Biochemist: Which surface does this minibinder cover on NtaB, the NADH-dependent FMN reductase from Mycobacteriales?

Structural biologist: An exposed strand edge, a nearby helix and an arginine-rich loop. All structures and binding outcomes here come from computation, not experiment.

Biochemist: The target sequence is: MRRRPVRLGMAEHDTAQGAAAFESLVSLLDYPMFIVTTRAGDQQAGCLVGFSSQTSINPPRFLVGLSRRNRTFAVAAEATHLAVHVLPREELPVARLFGGETGDDTDKFAQCTWHAGPEGLPILDAAESWFVGRITHRFDVGDHVGHLLEPVAGSAPDELRELISFSDVRDVDPGHDA

The starting binder is: EPEYFFPPLSEAERRELERLAEELAAAIEAEGRPDPYAELYLNWLRRQVEEGIADFEAEARVARELIEELRARR

Predicted complex (target, then binder):
């Protein structure tokens, strides 16, 4: 237990106000959503993800947060790679499919078209762009585990159409309610 | 080369996660219906205990929630 300077309770009050302000701020933000898929042995899984970002240019690095409560995390814990997909807005039903999960079901992959890609990972046919990254590090970042990715394969168009964002899936995003 | 960046577990925390892992395993077997998520999470939890590193509060919360959910199914 770390000893703290004596305060008039202001520090705990300020922290609670800071957390409330942060929650208000993030509820107003909009940001790209991705679908992450992975495979380990004969198990595959995928989910809609908003807690992600490029974190390095040289070398290129991408960080993906997966909730411990998500089946995709549990499969990723046994995996070596993740596939990260960018979908155009026309494919919103696919994003909702991957965002509206119930516990068990691998039947998401029965409800969309996909093919085996690099490292045997499922690549969604609806994706306008995607990359496969090798998991180099796993980080404790709270109720999610961060997965640092080294990109090793991918497909990108000359330009992207309007992409799916958090505002398009606010009502079904499990990452938002993590 | 380390793949995992998690805090070290104290001896007491390690013992508690070991206890929760045993309770979870028992709950999985008692449920009788397959639950692939719970089985995979148990593997993760046991790995964290073996390595001696984990976010104790996060892992304990998830383990307890899973045990409760499995018992509620009977």
């Amino acid at each position: 237990m770390r000893r703290r300077p004596v305060r008039l309770g202001m520090a705990e009050h300020d922290t609670a106000q800071g957390a409330a302000a942060f929650e208000s701020l993030v509820s107003l933000l909009d940001y790209p959503m991705f679908i992450v898929t992975t495979r380990a042995g004969d198990q595959q899984a995928g989910c809609l993800v908003g807690f992600s970002s490029q974190t390095s240019i040289n070398p290129p690095r991408f960080l993906v947060g997966l909730s411990r409560r998500n089946r995709t995390f549990a499969v990723a814990a046994e995996a070596t790679h993740l596939a990260v997909h960018v979908l155009p807005r026309e494919e919103l039903p696919v994003a909702r499919l991957f965002g509206g999960e119930t516990g068990d079901d691998t039947d998401k992959f029965a409800q969309c078209t996909w093919h085996a890609g690099p490292e045997g990972l499922p690549i969604l046919d609806a994706a306008e762009s995607w990359f496969v990254g090798r998991i180099t590090h796993r980080f404790d970042v709270g109720d999610h585990v961060g997965h640092l990715l080294e990109p090793v394969a991918g497909s990108a168009p000359d330009e992207l159409r309007e992409l799916i964002s958090f505002s398009d899936v606010r009502d079904v995003d499990p990452g938002h309610d993590a | 080369e380390p793949e995992y960046f998690f805090p070290p577990l104290s001896e007491a925390e390690r013992r508690e996660l070991e206890r929760l892992a045993e309770e979870l395993a028992a709950a999985i077997e008692a449920e009788g219906r397959p639950d692939p998520y719970a089985e995979l999470y148990l593997n993760w939890l046991r790995r964290q205990v073996e390595e001696g590193i984990a976010d104790f509060e996060a892992e304990a919360r998830v383990a307890r929630e899973l045990i409760e959910e499995l018992r509620a199914r009977r």

How do they meet?

Structural biologist: Binder residues 3 to 5 pair with the target strand around R138. The binder's second helix lies against target residues 73 to 78, and its third faces target R68 and R69. Each trial is compared with the best design so far, the template.

Biochemist: What does F6K+E65Y do?

Structural biologist: It is expected to hurt badly. Binder F6 originally rests against target R138, F139, D140 and V145, while binder E65 forms a salt bridge with target R69. The variant has no reliable placement, so losing either the ring or the charge could be responsible.

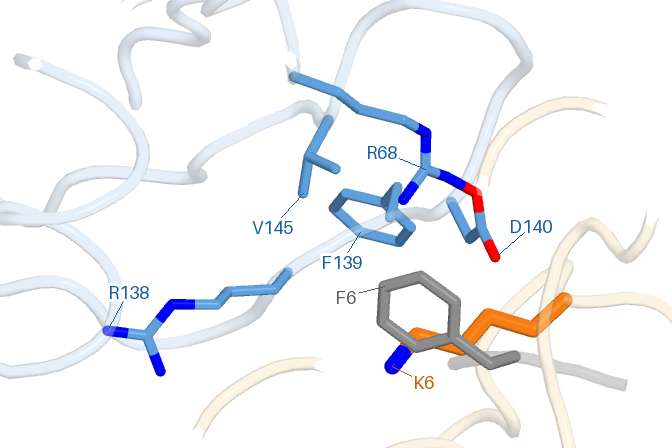
F6K near target R138, F139, D140 and V145, with the old side chain gray, the new one orange and target residues blue. Dashes in these pictures mark polar contacts in a single prediction; some don't hold up in repeat predictions, and the text doesn't count them.

Biochemist: And A58P+V62E?

Structural biologist: The modelled interface deteriorates sharply, leaving the binder's position uncertain. In the template, both residues touch target R68, and V62 also meets target R69. Proline may disrupt the binder's third helix, and glutamate may fit poorly against the arginines' hydrocarbon stems.

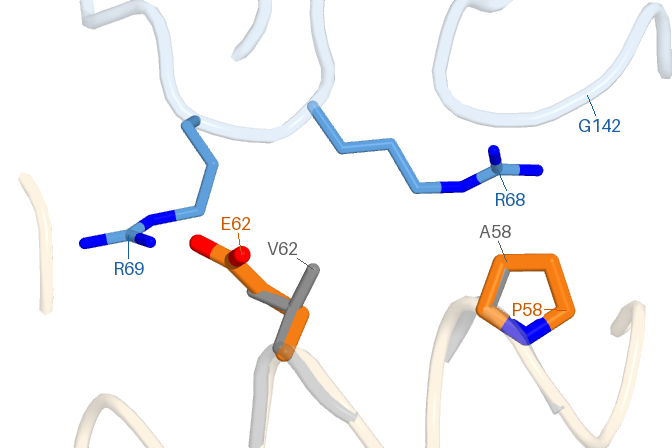
A58P+V62E overlaid on the template's pose, beside target R68, R69 and G142.

Biochemist: What about F5R+F6Y+Y37L+E69W?

Structural biologist: These mutations are expected to hurt greatly, and no dependable complex emerges. They alter both phenylalanines along the target strand, remove binder Y37's hydrogen bond to the target R68 backbone, and remove binder E69's salt bridge to target R69. Their effects cannot be separated.

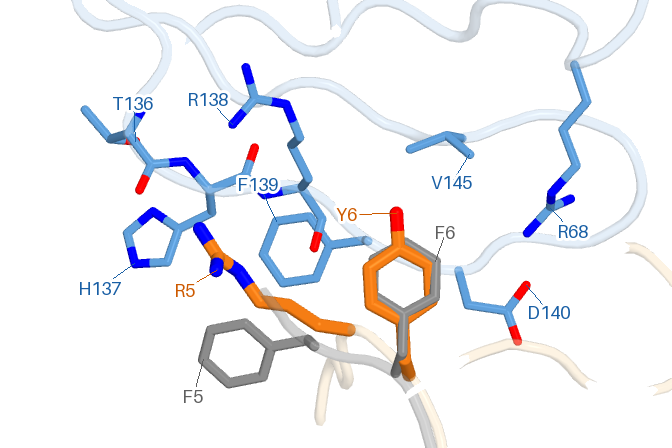
F5R+F6Y overlaid on the template's pose, along target H137 to D140.

Biochemist: How does E3R+P7V+Y41D+R47K fare?

Structural biologist: The modelled interface deteriorates severely. In the template, binder E3 and R47 form salt bridges with target R138 and E78 respectively, P7 touches target D140, and Y41 grazes target F73. Without a trustworthy new arrangement, I cannot single out one mutation.

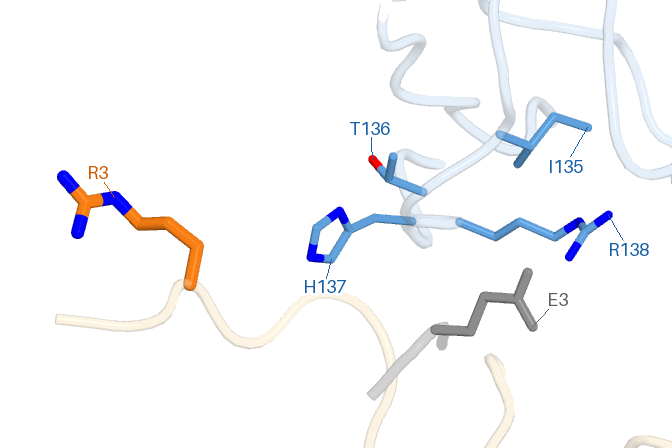
E3R overlaid on the template's pose, near target I135 to R138.

Biochemist: Take F5K+Y37F+R61M+E69P.

Structural biologist: That is expected to hurt. Binder K5 preserves the strand pairing and the contacts with target H137 and F139, and position 61 stays peripheral. However, F37 lacks the hydroxyl that bonds to the target R68 backbone, and P69 gives up the salt bridge to target R69. Those losses may contribute, as may proline in a helix.

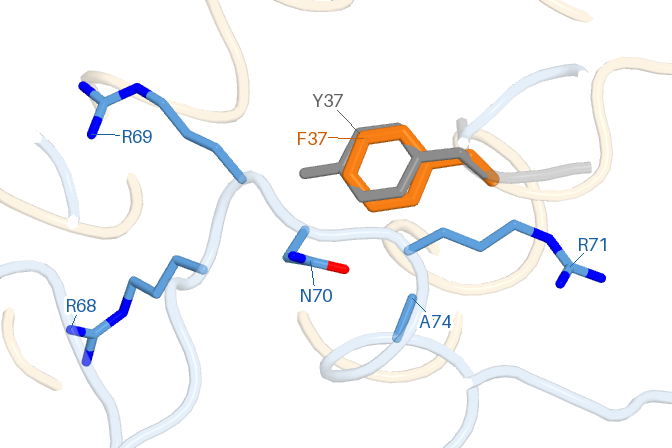
Y37F beside target R68, R69, R71 and A74.

Biochemist: And F5L+P7S+R47N+D55A?

Structural biologist: Here the modelled interface deteriorates drastically, with no settled position for the binder. D55A removes a negative charge near target D140, which sounds attractive. But the set also removes binder R47's salt bridge to target E78 and changes F5 and P7 along the target strand, so any benefit could be masked.

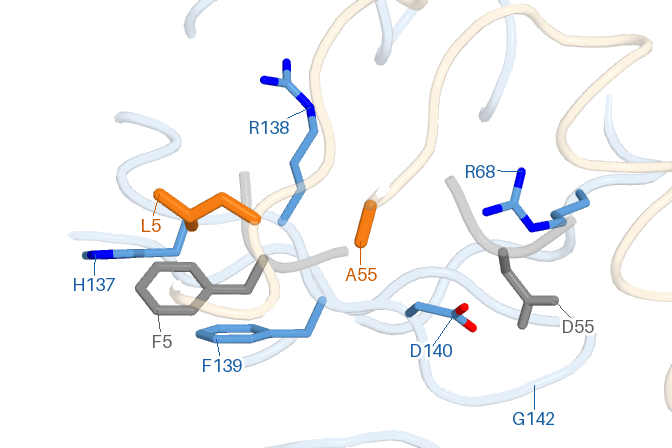
F5L+D55A near target H137, F139 and D140.

Biochemist: What happens with P2V+E3R?

Structural biologist: The modelled interface improves, and this becomes the template. Binder P2 only brushes the target, whereas V2 lies against target I135, H137 and R138. Binder R3 gives up the salt bridge to target R138, but keeps its backbone hydrogen bond there, adds one to target T136 and touches H137. Longer strand pairing and closer packing plausibly outweigh the lost attraction. Evidently E3R, also in an earlier set, can be accommodated.

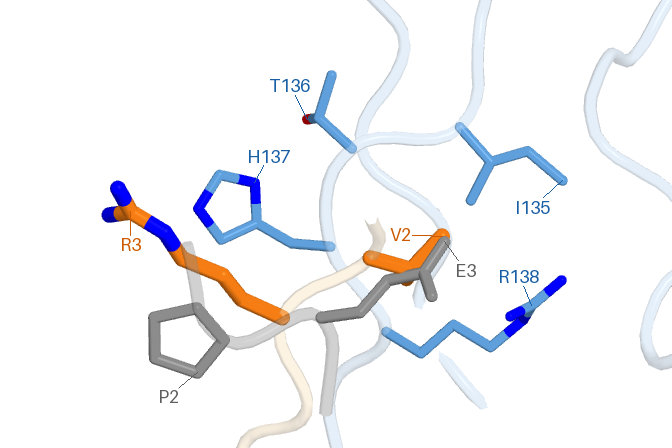
P2V+E3R alongside target I135, T136, H137 and R138.

Biochemist: On that template, what about F5I+D55N?

Structural biologist: The pair is expected to help, and both mutations carry forward. Binder I5 loses contact with target H137 but retains F139 and the backbone bonds to R138 and D140; its branched side chain generally suits strands. Binder N55 replaces an acid crowding target D140 with a neutral amide that hydrogen-bonds to it. Relieving that repulsion is a reasonable explanation, though neither mutation is tested alone.

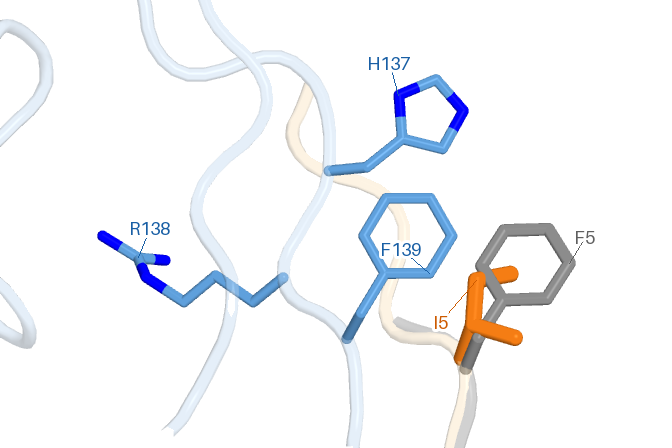
F5I beside target H137, R138 and F139.

Biochemist: How about V2E+R3Y+I5D+V62W?

Structural biologist: Expect it to hurt heavily; the prediction cannot place the binder convincingly. Acids replace binder V2 and I5, which lie against target I135 and F139 respectively, and aspartate is a poor strand former. Position 3 changes within the paired strand too, while tryptophan may crowd target R68 and R69.

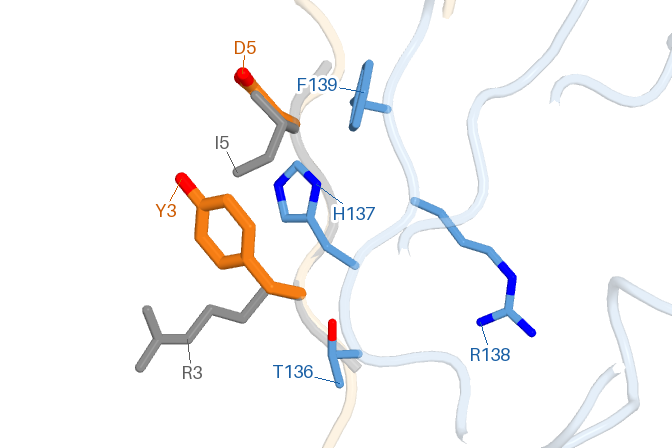
R3Y+I5D near target T136 to F139.

Biochemist: And E1R+R3Y+F6Y+L66Y?

Structural biologist: The modelled interface deteriorates markedly. Binder Y3 and Y6 keep their predecessors' contacts, and positions 1 and 66 contribute little before or after. Elsewhere, binder Y37 loses its hold on target R68 and R69, and binder E69 loses its salt bridge. The local contacts do not explain that shift.

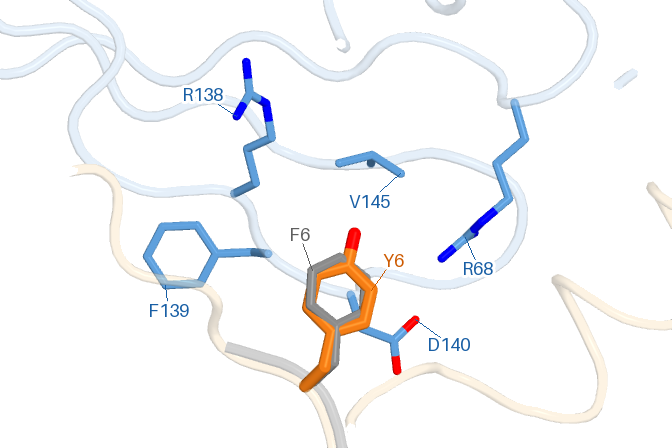
F6Y among target R138, F139, D140 and V145.

Biochemist: What does Y4E+A21V+N43R+I53T give?

Structural biologist: The modelled interface improves, so the whole set enters the template. Binder E4 still lies against target R138 and trades tyrosine's hydrogen bond for a salt bridge. Binder R43 forms another with target E78, which asparagine only skims. Positions 21 and 53 make no lasting target contact. Charge matching probably drives the gain, even though binder I5 slips off target F139 and binder R47 now sits near the like-charged target R138.

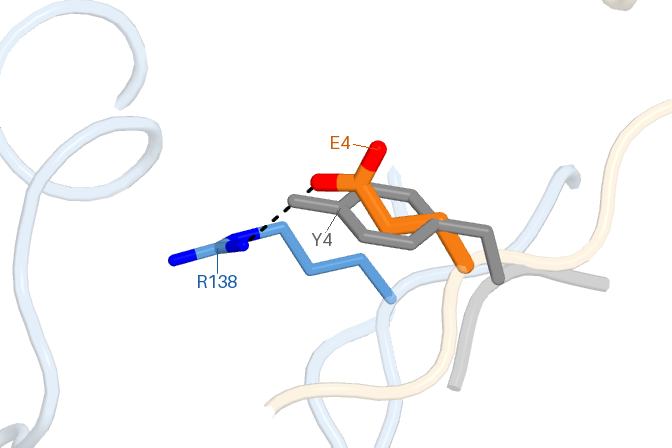
Y4E next to target R138.

Biochemist: Then E1R+V2P+R43H+R61Y?

Structural biologist: This is expected to hurt substantially. Binder P2 loses valine's contact with target H137, and H43 offers target E78 a hydrogen bond in place of a salt bridge. R1 sits clear of the target, while Y61 gains contact with target R69. Binder R47 picks up a bridge to target E78, but Y37 lets go of target R68 and R69, so the damage may be spread out.

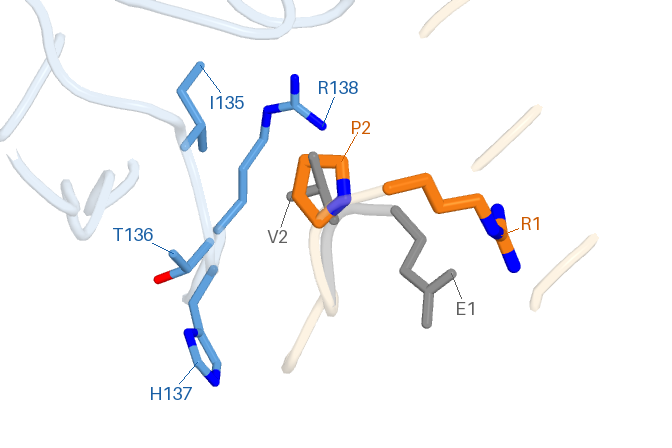
E1R+V2P near target I135 to R138.

Biochemist: What about V2Y+Y37W+N55T+V62D?

Structural biologist: The modelled interface deteriorates steeply, and no credible docking remains. Larger rings replace binder V2 at the strand and Y37 at the target's arginine loop. The amide bonding to target D140 goes too, as does the valine against target R68 and R69. Any of these could matter.

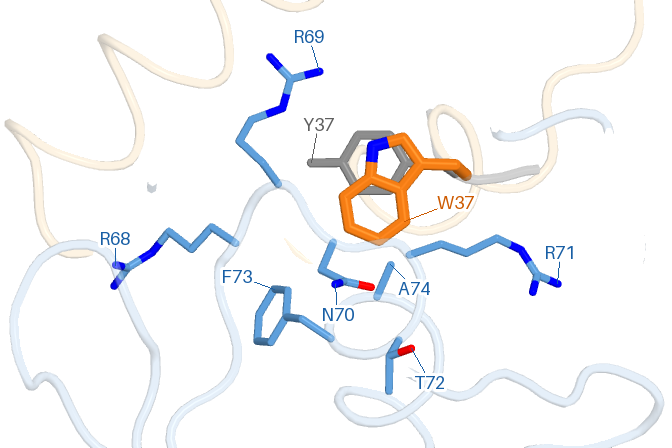
Y37W overlaid on the template's pose, beside target R68 to A74.

Biochemist: And E1D+R3H+L40M+E69K?

Structural biologist: The modelled interface is essentially unchanged, so the template stays. Binder D1 remains marginal, and H3 keeps the strand pairing. M40 retains leucine's contacts with target A74 and V75 and also reaches Q43 and E78. That may offset binder K69 losing the salt bridge and approaching positive target R71. Binder Y37 also loses its hydrogen bond, so neither that bond nor that bridge seems indispensable.

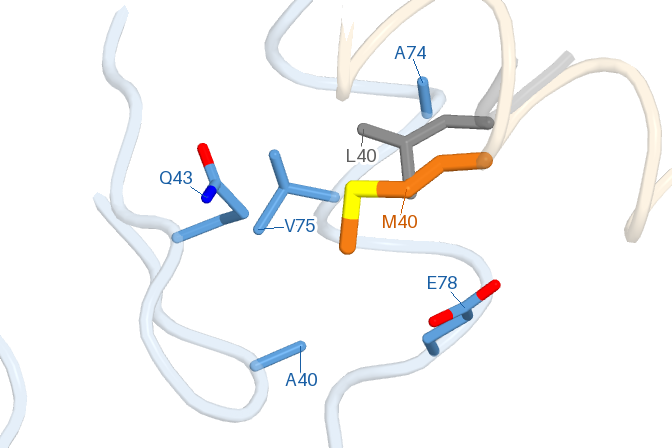
L40M near target Q43, A74, V75 and E78.

Biochemist: How does W44D+A58E do?

Structural biologist: It is expected to hurt a great deal. Binder W44 covers target F73 and A77; D44 gains a salt bridge to target R138 but abandons F73. Binder E58 still touches target R68 and now reaches G142 and the acidic D143. I suspect that the new bridge cannot replace aromatic packing, and that position 58 has little room.

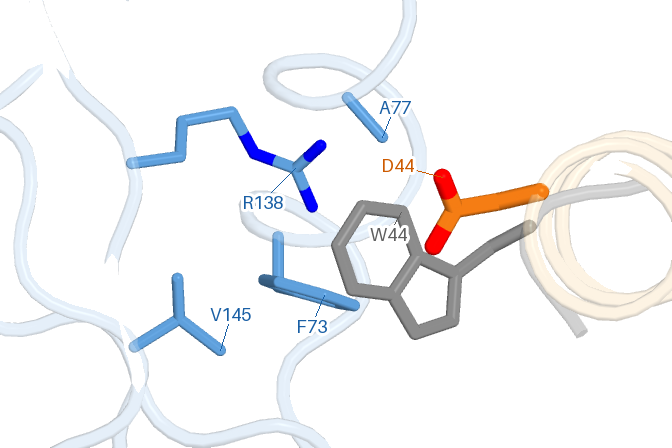
W44D near target F73, A77, R138 and V145.

Biochemist: What about E1K+Y37E+A58L+E69I?

Structural biologist: The modelled interface deteriorates strongly. Binder K1 stays marginal, but E37 keeps only target R71 among tyrosine's partners, adding G103. I69 forfeits the salt bridge to target R69. L58 reaches target G142 and D143 while binder E59 and V62 lose contact with target R68, suggesting that extra bulk pushes the helix away.

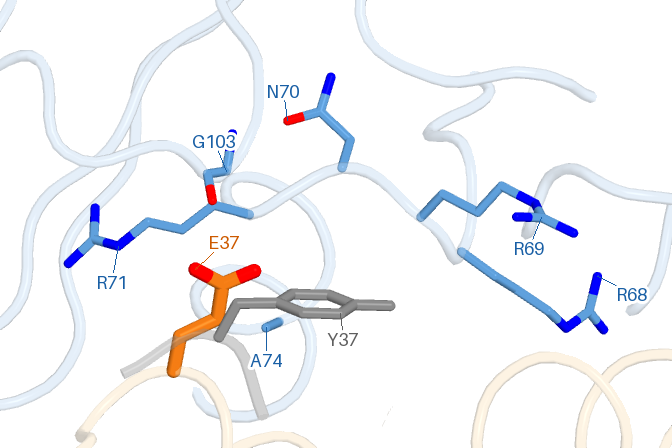
Y37E near target R68, R71, A74 and G103.

Biochemist: Which design comes out best overall?

Structural biologist: The one carrying P2V+E3R+Y4E+F5I+A21V+N43R+I53T+D55N. Its modelled interface is confidently predicted and greatly improved over the start.

Its sequence is: EVREIFPPLSEAERRELERLVEELAAAIEAEGRPDPYAELYLRWLRRQVEEGTANFEAEARVARELIEELRARR

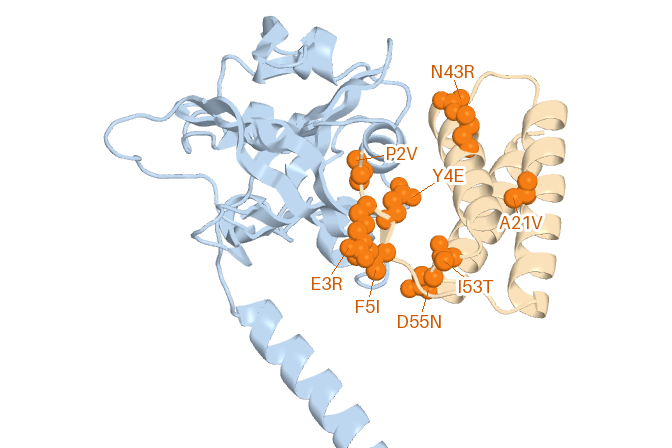
The final complex, with the target pale blue, the binder pale orange and side chains that differ from the start as orange spheres.

Biochemist: So what does this target want from a binder?

Structural biologist: The predictions favor backbone pairing with target T136, R138 and D140, flanked by binder valine at 2 and phenylalanine at 6. Binder position 3 accepts arginine or histidine, and 5 accepts isoleucine. Against the target's helix and loop, they favor binder tyrosine at 37, leucine or methionine at 40, tryptophan at 44, alanine at 58 and valine at 62.

They also favor matched polar groups: binder E4 for target R138, binder R43 for target E78, neutral binder N55 for target D140, and binder glutamates at 59, 65 and 69 for target R68 and R69. Avoid acids at the binder's packing positions, bulk at 58 and prolines in its third helix. Since the mutations always come in groups, these preferences remain inferences.